A binder at this site on a DUF2190 domain-containing protein from Sphingomonadales had to cover a chemically mixed surface. The strands offered a small nonpolar patch of valine, phenylalanine and alanine with an arginine nearby, while the surrounding loops were rich in threonine and alanine. The problem was to bury nonpolar surface without leaving polar groups stripped of water and short of partners.

Target sequence: MARSARRSRGFMVVSTFTAAPAITGTAQVGQTLTGSNGTIAGGVFASRRWFRDGVVIAGATAATYVVQAADVGKRISQEVTATVTATGGNVSKLSATTAIVIA

Starting minibinder, 85 residues: SNLSPSDEKSLKKIDSLLDELAKEKGMPDRIANILKKIIRNIFRTYPPEYRKDAVKNLLESNLGSGFTGKSKELYNSIIKIVEAQ

The predicted pose of the binder on its target:
């Protein structure tokens, strides 16, 4: 009467980004970039960081980022972190980069 | 890292305001409690000067932008406490 082995107790389905965060705006010094959150299933938005060629920009945590002279010749991206409502854990997703920043 | 006594005092005020804001917006208590935990993490990990933008992002992303009436008063009160170092 014994049945086949069952798999381990499964994990609950946790939040995933069903659409990635994105950046809009002109990649030009002095222009304001706007970061969208993407679509977060089963989670809440928790935080955002901005990156210059994959290196975090200290203190850049707002929904917008004003392009700086230091960005010229580099690409900007952003990362959104969500908190999974079922577990309290965090998941993160990077955006695509901007075009190369011009002066 | 540990929260300072001043930060704990600020966070207790923010908790009360967030409970009221969540009620005004029809947010379930469970979700409101998650936001409180995220705000504590912001205080633990961010220098004071970066906290305002992080909290604005959090509230606006999860509760919507363009608060009106009582919701705007509650939102502004939370941000004012975060701005006070």
């Amino acid at each position: 009467m014994a049945r086949s082995a069952r798999r381990s107790r499964g994990f609950m389905v946790v939040s995933t980004f069903t659409a990635a965060p994105a950046i809009t705006g002109t990649a030009q010094v002095g222009q304001t970039l706007t970061g969208s959150n993407g679509t977060i299933a089963g989670g809440v938005f928790a935080s955002r960081r901005w990156f210059r060629d994959g290196v975090v920009i200290a203190g850049a945590t707002a929904a917008t980022y004003v392009v700086q002279a230091a960005d010229v010749g580099k690409r900007i991206s952003q990362e959104v972190t969500a908190t999974v409502t079922a577990t309290g854990g965090n998941v993160s997703k990077l955006s695509a980069t901007t075009a190369i920043v011009i002066a | 890292s540990n929260l300072s006594p001043s930060d704990e005092k600020s966070l207790k005020k923010i908790d009360s305001l967030l409970d009221e804001l969540a009620k005004e917006k029809g947010m379930p208590d469970r979700i409101a409690n998650i936001l409180k935990k995220i705000i504590r993490n912001i205080f633990r990990t961010y220098p004071p000067e970066y906290r305002k933008d992080a909290v604005k992002n959090l509230l606006e992303s999860n509760l919507g932008s363009g608060f009106t009436g009582k919701s705007k008063e509650l939102y502004n009160s939370i941000i004012k406490i975060v701005e006070a170092q």

All structures and binding outcomes here were predicted by computation, and none was measured.

The starting binder engaged the target mainly through two helices. From helix 2, R30, I31 and I34 gathered around target T85, and I38 lay against target A46. From helix 3, N57, L58, S61 and N62 surrounded target F45, while Y50, D53 and the preceding loop residue Y46 met the target loop from G59 to A62. A script chose the mutations, always in the binder, and applied them in pairs to the running best.

Y50→T/L58→W ranked far lower than the starting design. In helix 3, Y50 had rested against target G59, and L58 against target F45 and A46. The variant could not be placed reliably, so its contacts were unknown. Tryptophan may have crowded the strand, or threonine may have fallen short of the loop.

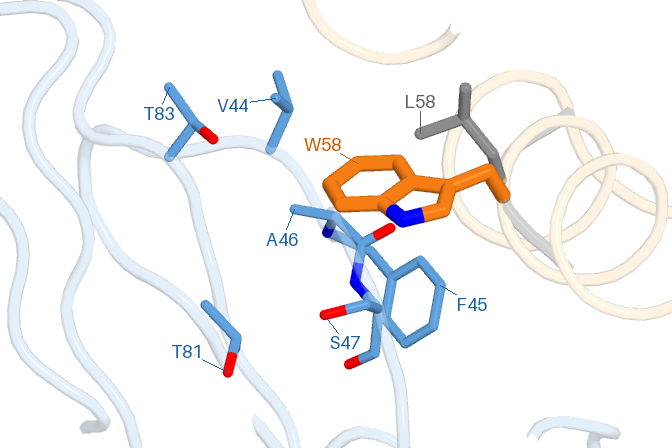
L58→W overlaid on the earlier pose, with the old side chain in gray, the new one in orange, and target residues including V44, F45 and A46 in blue. These views use one predicted model apiece and draw its polar contacts as dashes; the text goes by what most predictions agree on, which may be fewer bonds.

T45→D/L58→P was predicted to stabilize the complex and became the running best. Binder position 45, in helix 2, had no lasting target contact either way. Proline kept leucine's contact with target F45 but gave up target A46, while binder I34 and I38 both gained contact with target V44. The compact ring may have let helix 2 settle closer, although the aspartate's contribution could not be separated.

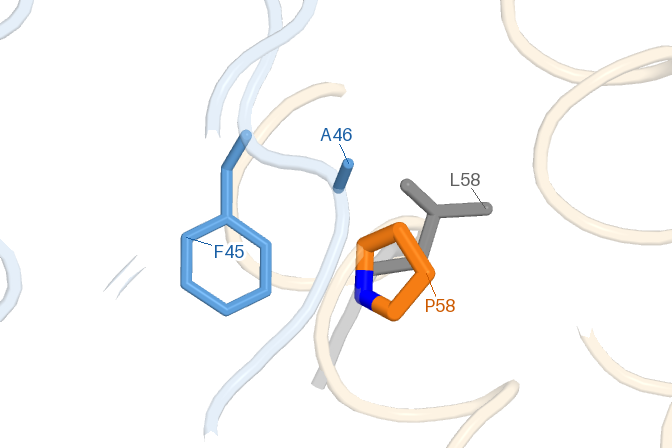
L58→P beside target F45 and A46.

With I38→L/Y46→E, the design ranked far below the running best. Leucine in helix 2 still touched target A46 but lost target V44, and glutamate lost the loop tyrosine's contact with target T61. A new hydrogen bond from binder R30 to the backbone of target A86 apparently did not make up for the thinner packing.

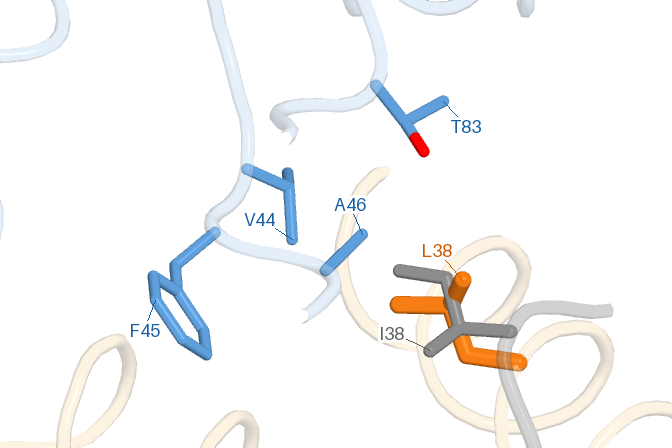
I38→L near target V44, F45, A46 and T83.

I34→Q/P58→F was predicted to destabilize the complex greatly. Binder I34 had spanned target V44, T83 and T85, and P58 had sat against target F45. No dependable arrangement emerged for the variant. A polar amide may have suited the methyl groups of that patch poorly, and phenylalanine may have needed more room than proline left.

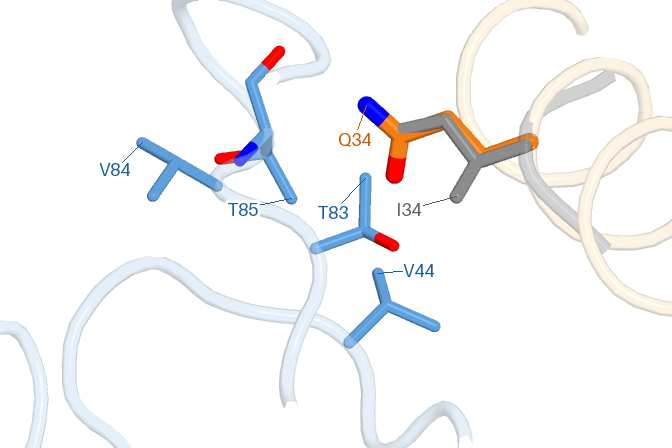
I34→Q superimposed on the earlier pose, with target V44, T83, V84 and T85.

Y46→Q/P58→W also ranked far lower. The mutations replaced the binder's loop tyrosine beside target T61 and its proline beside target F45, and the new binding geometry was uncertain. An aromatic residue at binder position 58 had again accompanied a large drop, which suggested limited space, though losing the tyrosine could also have mattered.

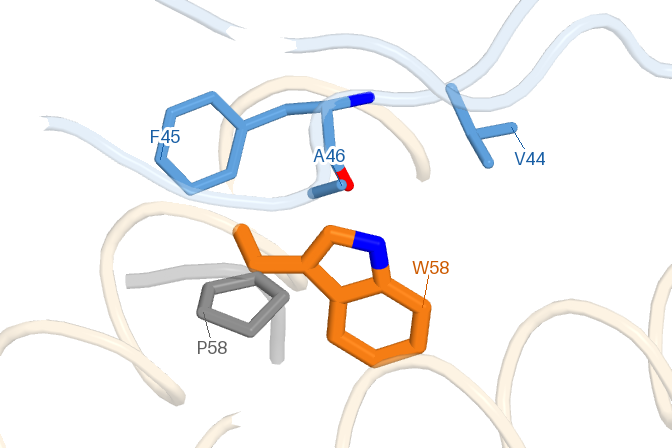
P58→W alongside target V44, F45 and A46.

For L35→A/I38→F, the prediction was a strongly destabilized complex. Both original helix 2 residues had touched target V44, with I38 also reaching target A46, but their replacements could not be located with confidence. Shrinking one side chain and enlarging its neighbor kept the surface nonpolar, so the likelier problem was shape.

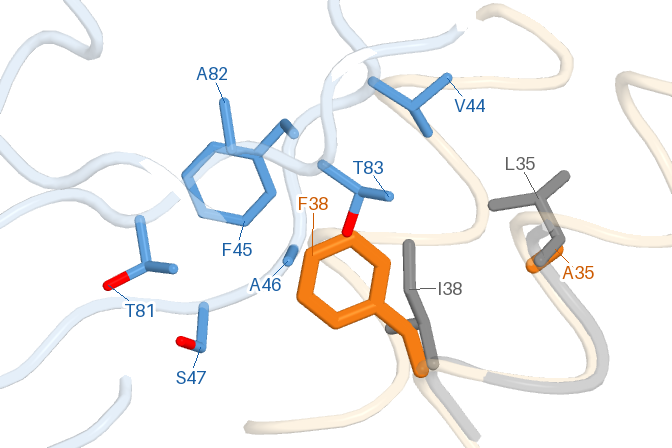
L35→A/I38→F laid over the earlier pose, near target V44, F45, A46 and T83.

Y50→Q/A54→N ranked lower than the running best. In helix 3, A54 had only grazed target T61, and asparagine now hydrogen-bonded to it; binder R30 also gained contact with target T85. However, glutamine lost the tyrosine's hold on target G59, and binder D53 left target A62. A flat ring can lie close against glycine, and the new hydrogen bond may have been poor compensation.

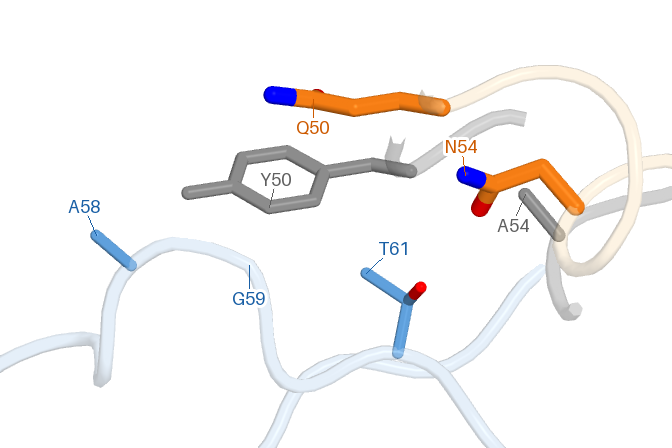
Y50→Q/A54→N with target A58, G59 and T61.

I38→Q/P58→Y was predicted to destabilize the complex severely. Binder I38 had covered target V44 and A46, and P58 had met target F45; what replaced those contacts was unresolved. An amide on nonpolar surface and a bulky ring in place of proline were both plausible costs.

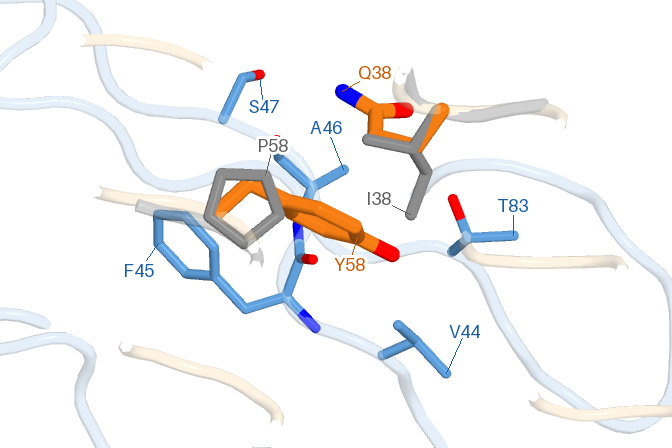
I38→Q/P58→Y overlaid on the earlier pose, around target V44, F45 and A46.

I38→V/P58→S fell far lower in the ranking too. The same binder positions, previously against target V44 through A46, now carried small side chains, and no trustworthy complex was obtained. Avoiding bulk was evidently insufficient. Valine may have underfilled the space, while serine lacked proline's nonpolar ring and backbone constraint.

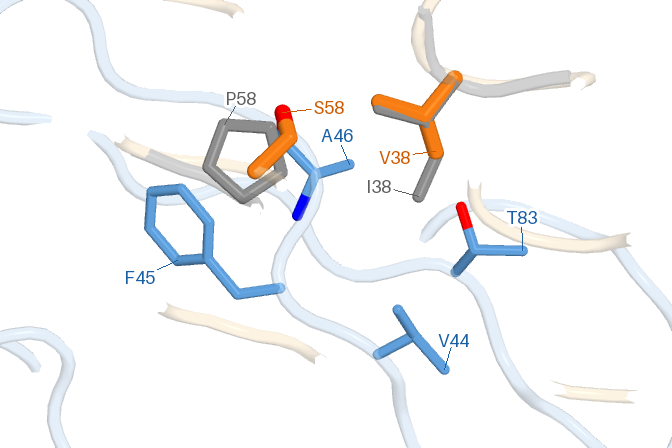
I38→V/P58→S set on the earlier pose, with target V44, F45, A46 and T83.

E49→K/K80→D ranked higher, and both mutations were carried forward. Neither binder position, in helices 3 and 4 respectively, touched the target consistently before or after, so the contacts did not explain the gain. The charge reversals might have acted through longer-range electrostatics or the binder's own fold.

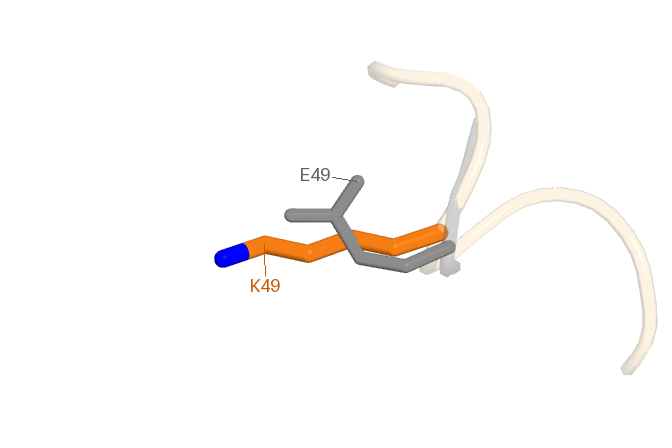
E49→K, with no target residue near enough to draw.

I31→D/N57→D was predicted to stabilize the complex further and became the running best. In helix 2, D31 retained contact with target V44 and exchanged isoleucine's packing against target T85 for a hydrogen bond. In helix 3, N57 had hydrogen-bonded to target R48 and the backbone of target T61. D57 instead formed a salt bridge with that arginine, stayed against target F45 and also touched target A63. Each carboxylate had found a suitable partner, and either or both could have supplied the gain.

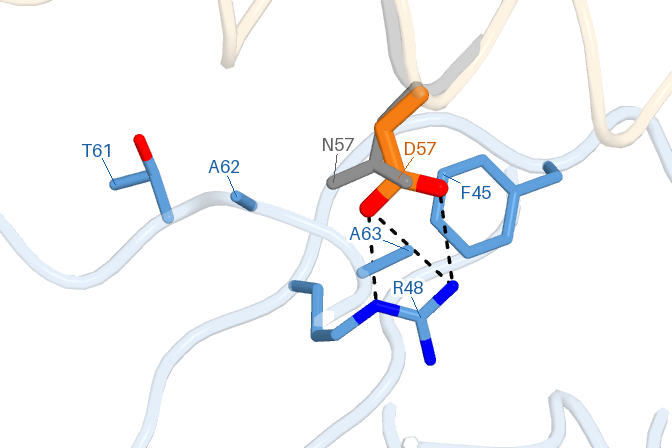
N57→D among target F45, R48, T61, A62 and A63.

K56→R/Y75→K left the ranking essentially unchanged and was not kept. These binder positions, in helices 3 and 4, made no persistent target contact in either form. The hydrogen bond from binder D31 to target T85 disappeared, hinting that this bond alone was not decisive.

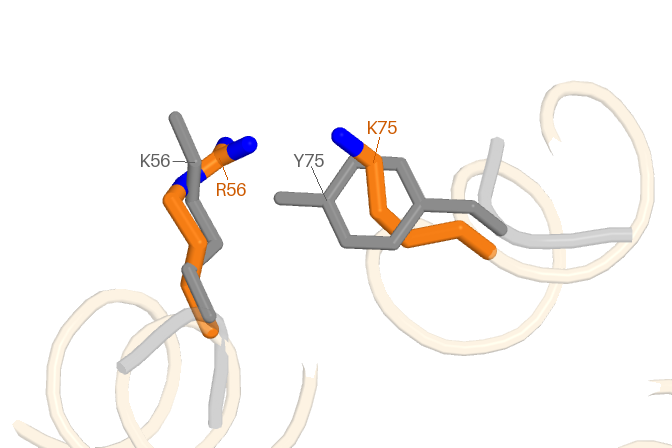
K56→R/Y75→K, with no target residue within drawing distance.

D57→T/S61→W ranked far lower. In helix 3, threonine gave up the salt bridge to target R48 for a hydrogen bond to the backbone of target T61. Tryptophan leaned on target N37 where serine had hydrogen-bonded to it. Both positions still touched target F45, and binder P58 gained target A46, so the lost polar pairings seemed the likelier cause.

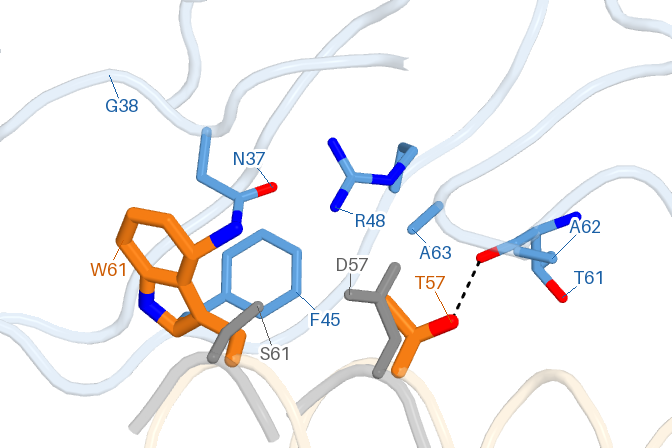
D57→T/S61→W near target N37, F45, R48 and T61.

R30→K/I34→L was predicted to destabilize the complex. In helix 2, R30 had lain along target T85 and A86 and hydrogen-bonded to their backbone, whereas lysine merely touched target T85. Leucine kept the partners of I34, but binder I38 lost target V44. Lysine probably could not reproduce arginine's broad array of hydrogen-bond donors, and leucine's different branching may have shifted the helix.

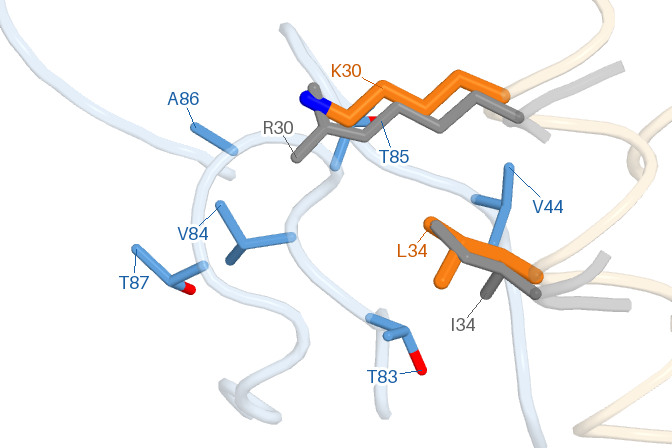
R30→K/I34→L beside target V44 and T83 through T87.

After I34→T/I38→L, the design ranked far lower. Threonine kept target V44 and T83 but lost target T85, and leucine again held target A46 without V44. Farther away, binder Y46, Y50 and D53 all parted from the target loop. Modest changes in helix 2 thus appeared to alter how the whole binder sat.

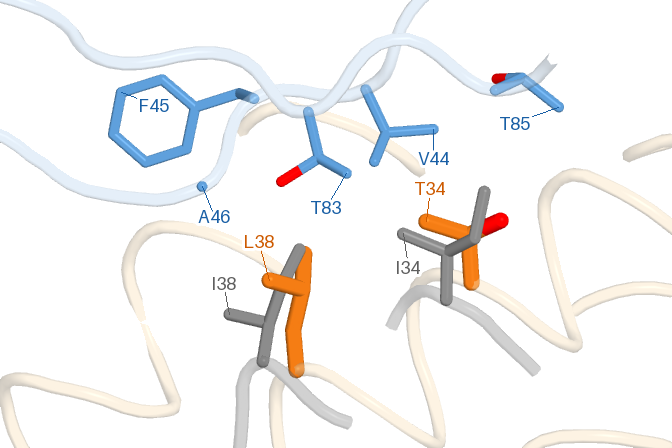
I34→T/I38→L with target V44, F45, A46, T83 and T85.

R30→F/I38→Y was predicted to destabilize the complex sharply. No reliable placement was found, so only the old contacts offered clues. Phenylalanine could not donate arginine's hydrogen bonds to the backbone of target T85 and A86, and tyrosine may have been too large for isoleucine's place over target V44 and A46.

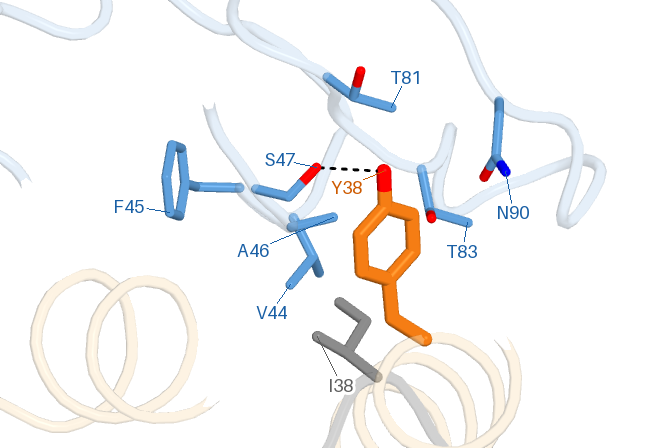
I38→Y near target V44, F45, A46 and T83.

I34→H/D57→L ranked far below the running best. Binder I34 had contacted target V44, T83 and T85, and D57 had paired with target R48; the variant's own interface remained uncertain. Putting a polar ring at a packing position and removing the arginine's charge partner could each have contributed.

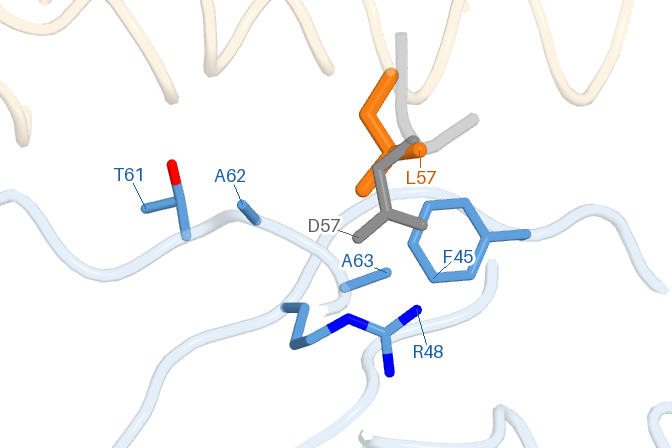
D57→L with target F45, R48 and T61 through A63.

For I38→F/N62→W, a large destabilization of the complex was predicted. N62, in binder helix 3, had touched target V44 and F45 and hydrogen-bonded to the latter's backbone, while I38 covered the same strand. The variant had no well-defined binding mode. Two large rings may have prevented the close approach that a backbone hydrogen bond requires.

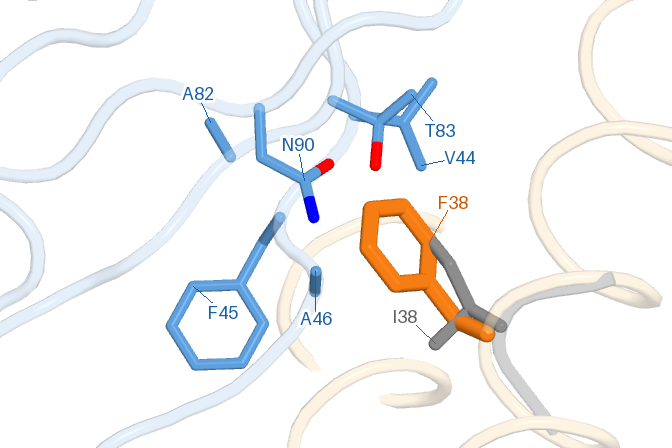
I38→F superimposed on the earlier pose, near target V44, F45, A46 and T83.

D31→L/D53→M ranked far lower. Leucine in helix 2 kept contact with target V44 but lost the hydrogen bond to target T85. Methionine in helix 3 touched target A62 as aspartate had, and binder P58 gained target A46. These small contact changes did not readily explain so large a drop, though removing two negative charges may have played a part.

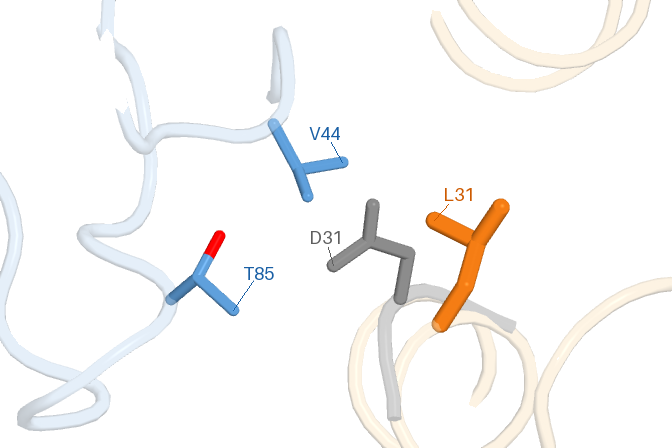
D31→L beside target V44 and T85.

The best design overall came from the I31→D/N57→D variant, which also carried T45→D/L58→P and E49→K/K80→D. It ranked far higher than the start, and its interface was predicted with confidence.

Final sequence: SNLSPSDEKSLKKIDSLLDELAKEKGMPDRDANILKKIIRNIFRDYPPKYRKDAVKDPLESNLGSGFTGKSKELYNSIIDIVEAQ

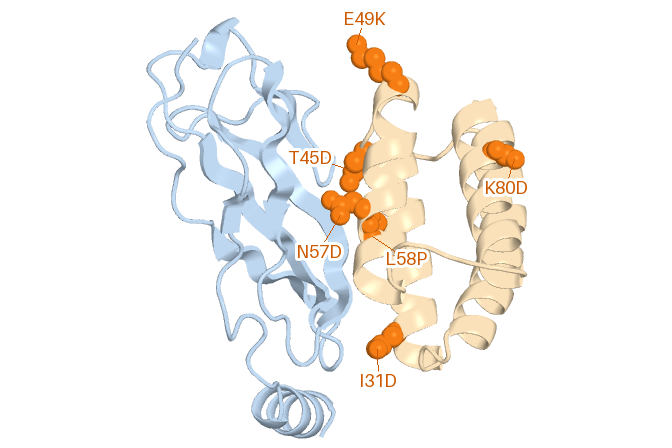
The whole final complex, with the target in pale blue, the binder in pale orange and side chains that differ from the start as orange spheres.

The predictions favored a closely fitted nonpolar center: binder I34 and I38 over target V44, A46, T83 and T85, and a compact P58 against target F45. Around it, they favored polar side chains with specific partners. Binder R30 bonded to the backbone of target T85 and A86, D31 to target T85, S61 to target N37 and N62 to the backbone of target F45, while D57 supplied a negative charge for target R48. Binder Y46, Y50 and D53 covered the target loop from G59 to A62.

Because mutations came in pairs, preferences at single positions remained inferences. On that footing, the predictions argued against aromatic residues at binder positions 38 and 58, tryptophan at 61 or 62, and removing the interface tyrosines or acidic groups. They also disfavored every tested variant that replaced I34 or I38, even with leucine, suggesting that this target selected for side-chain shape as well as nonpolar character.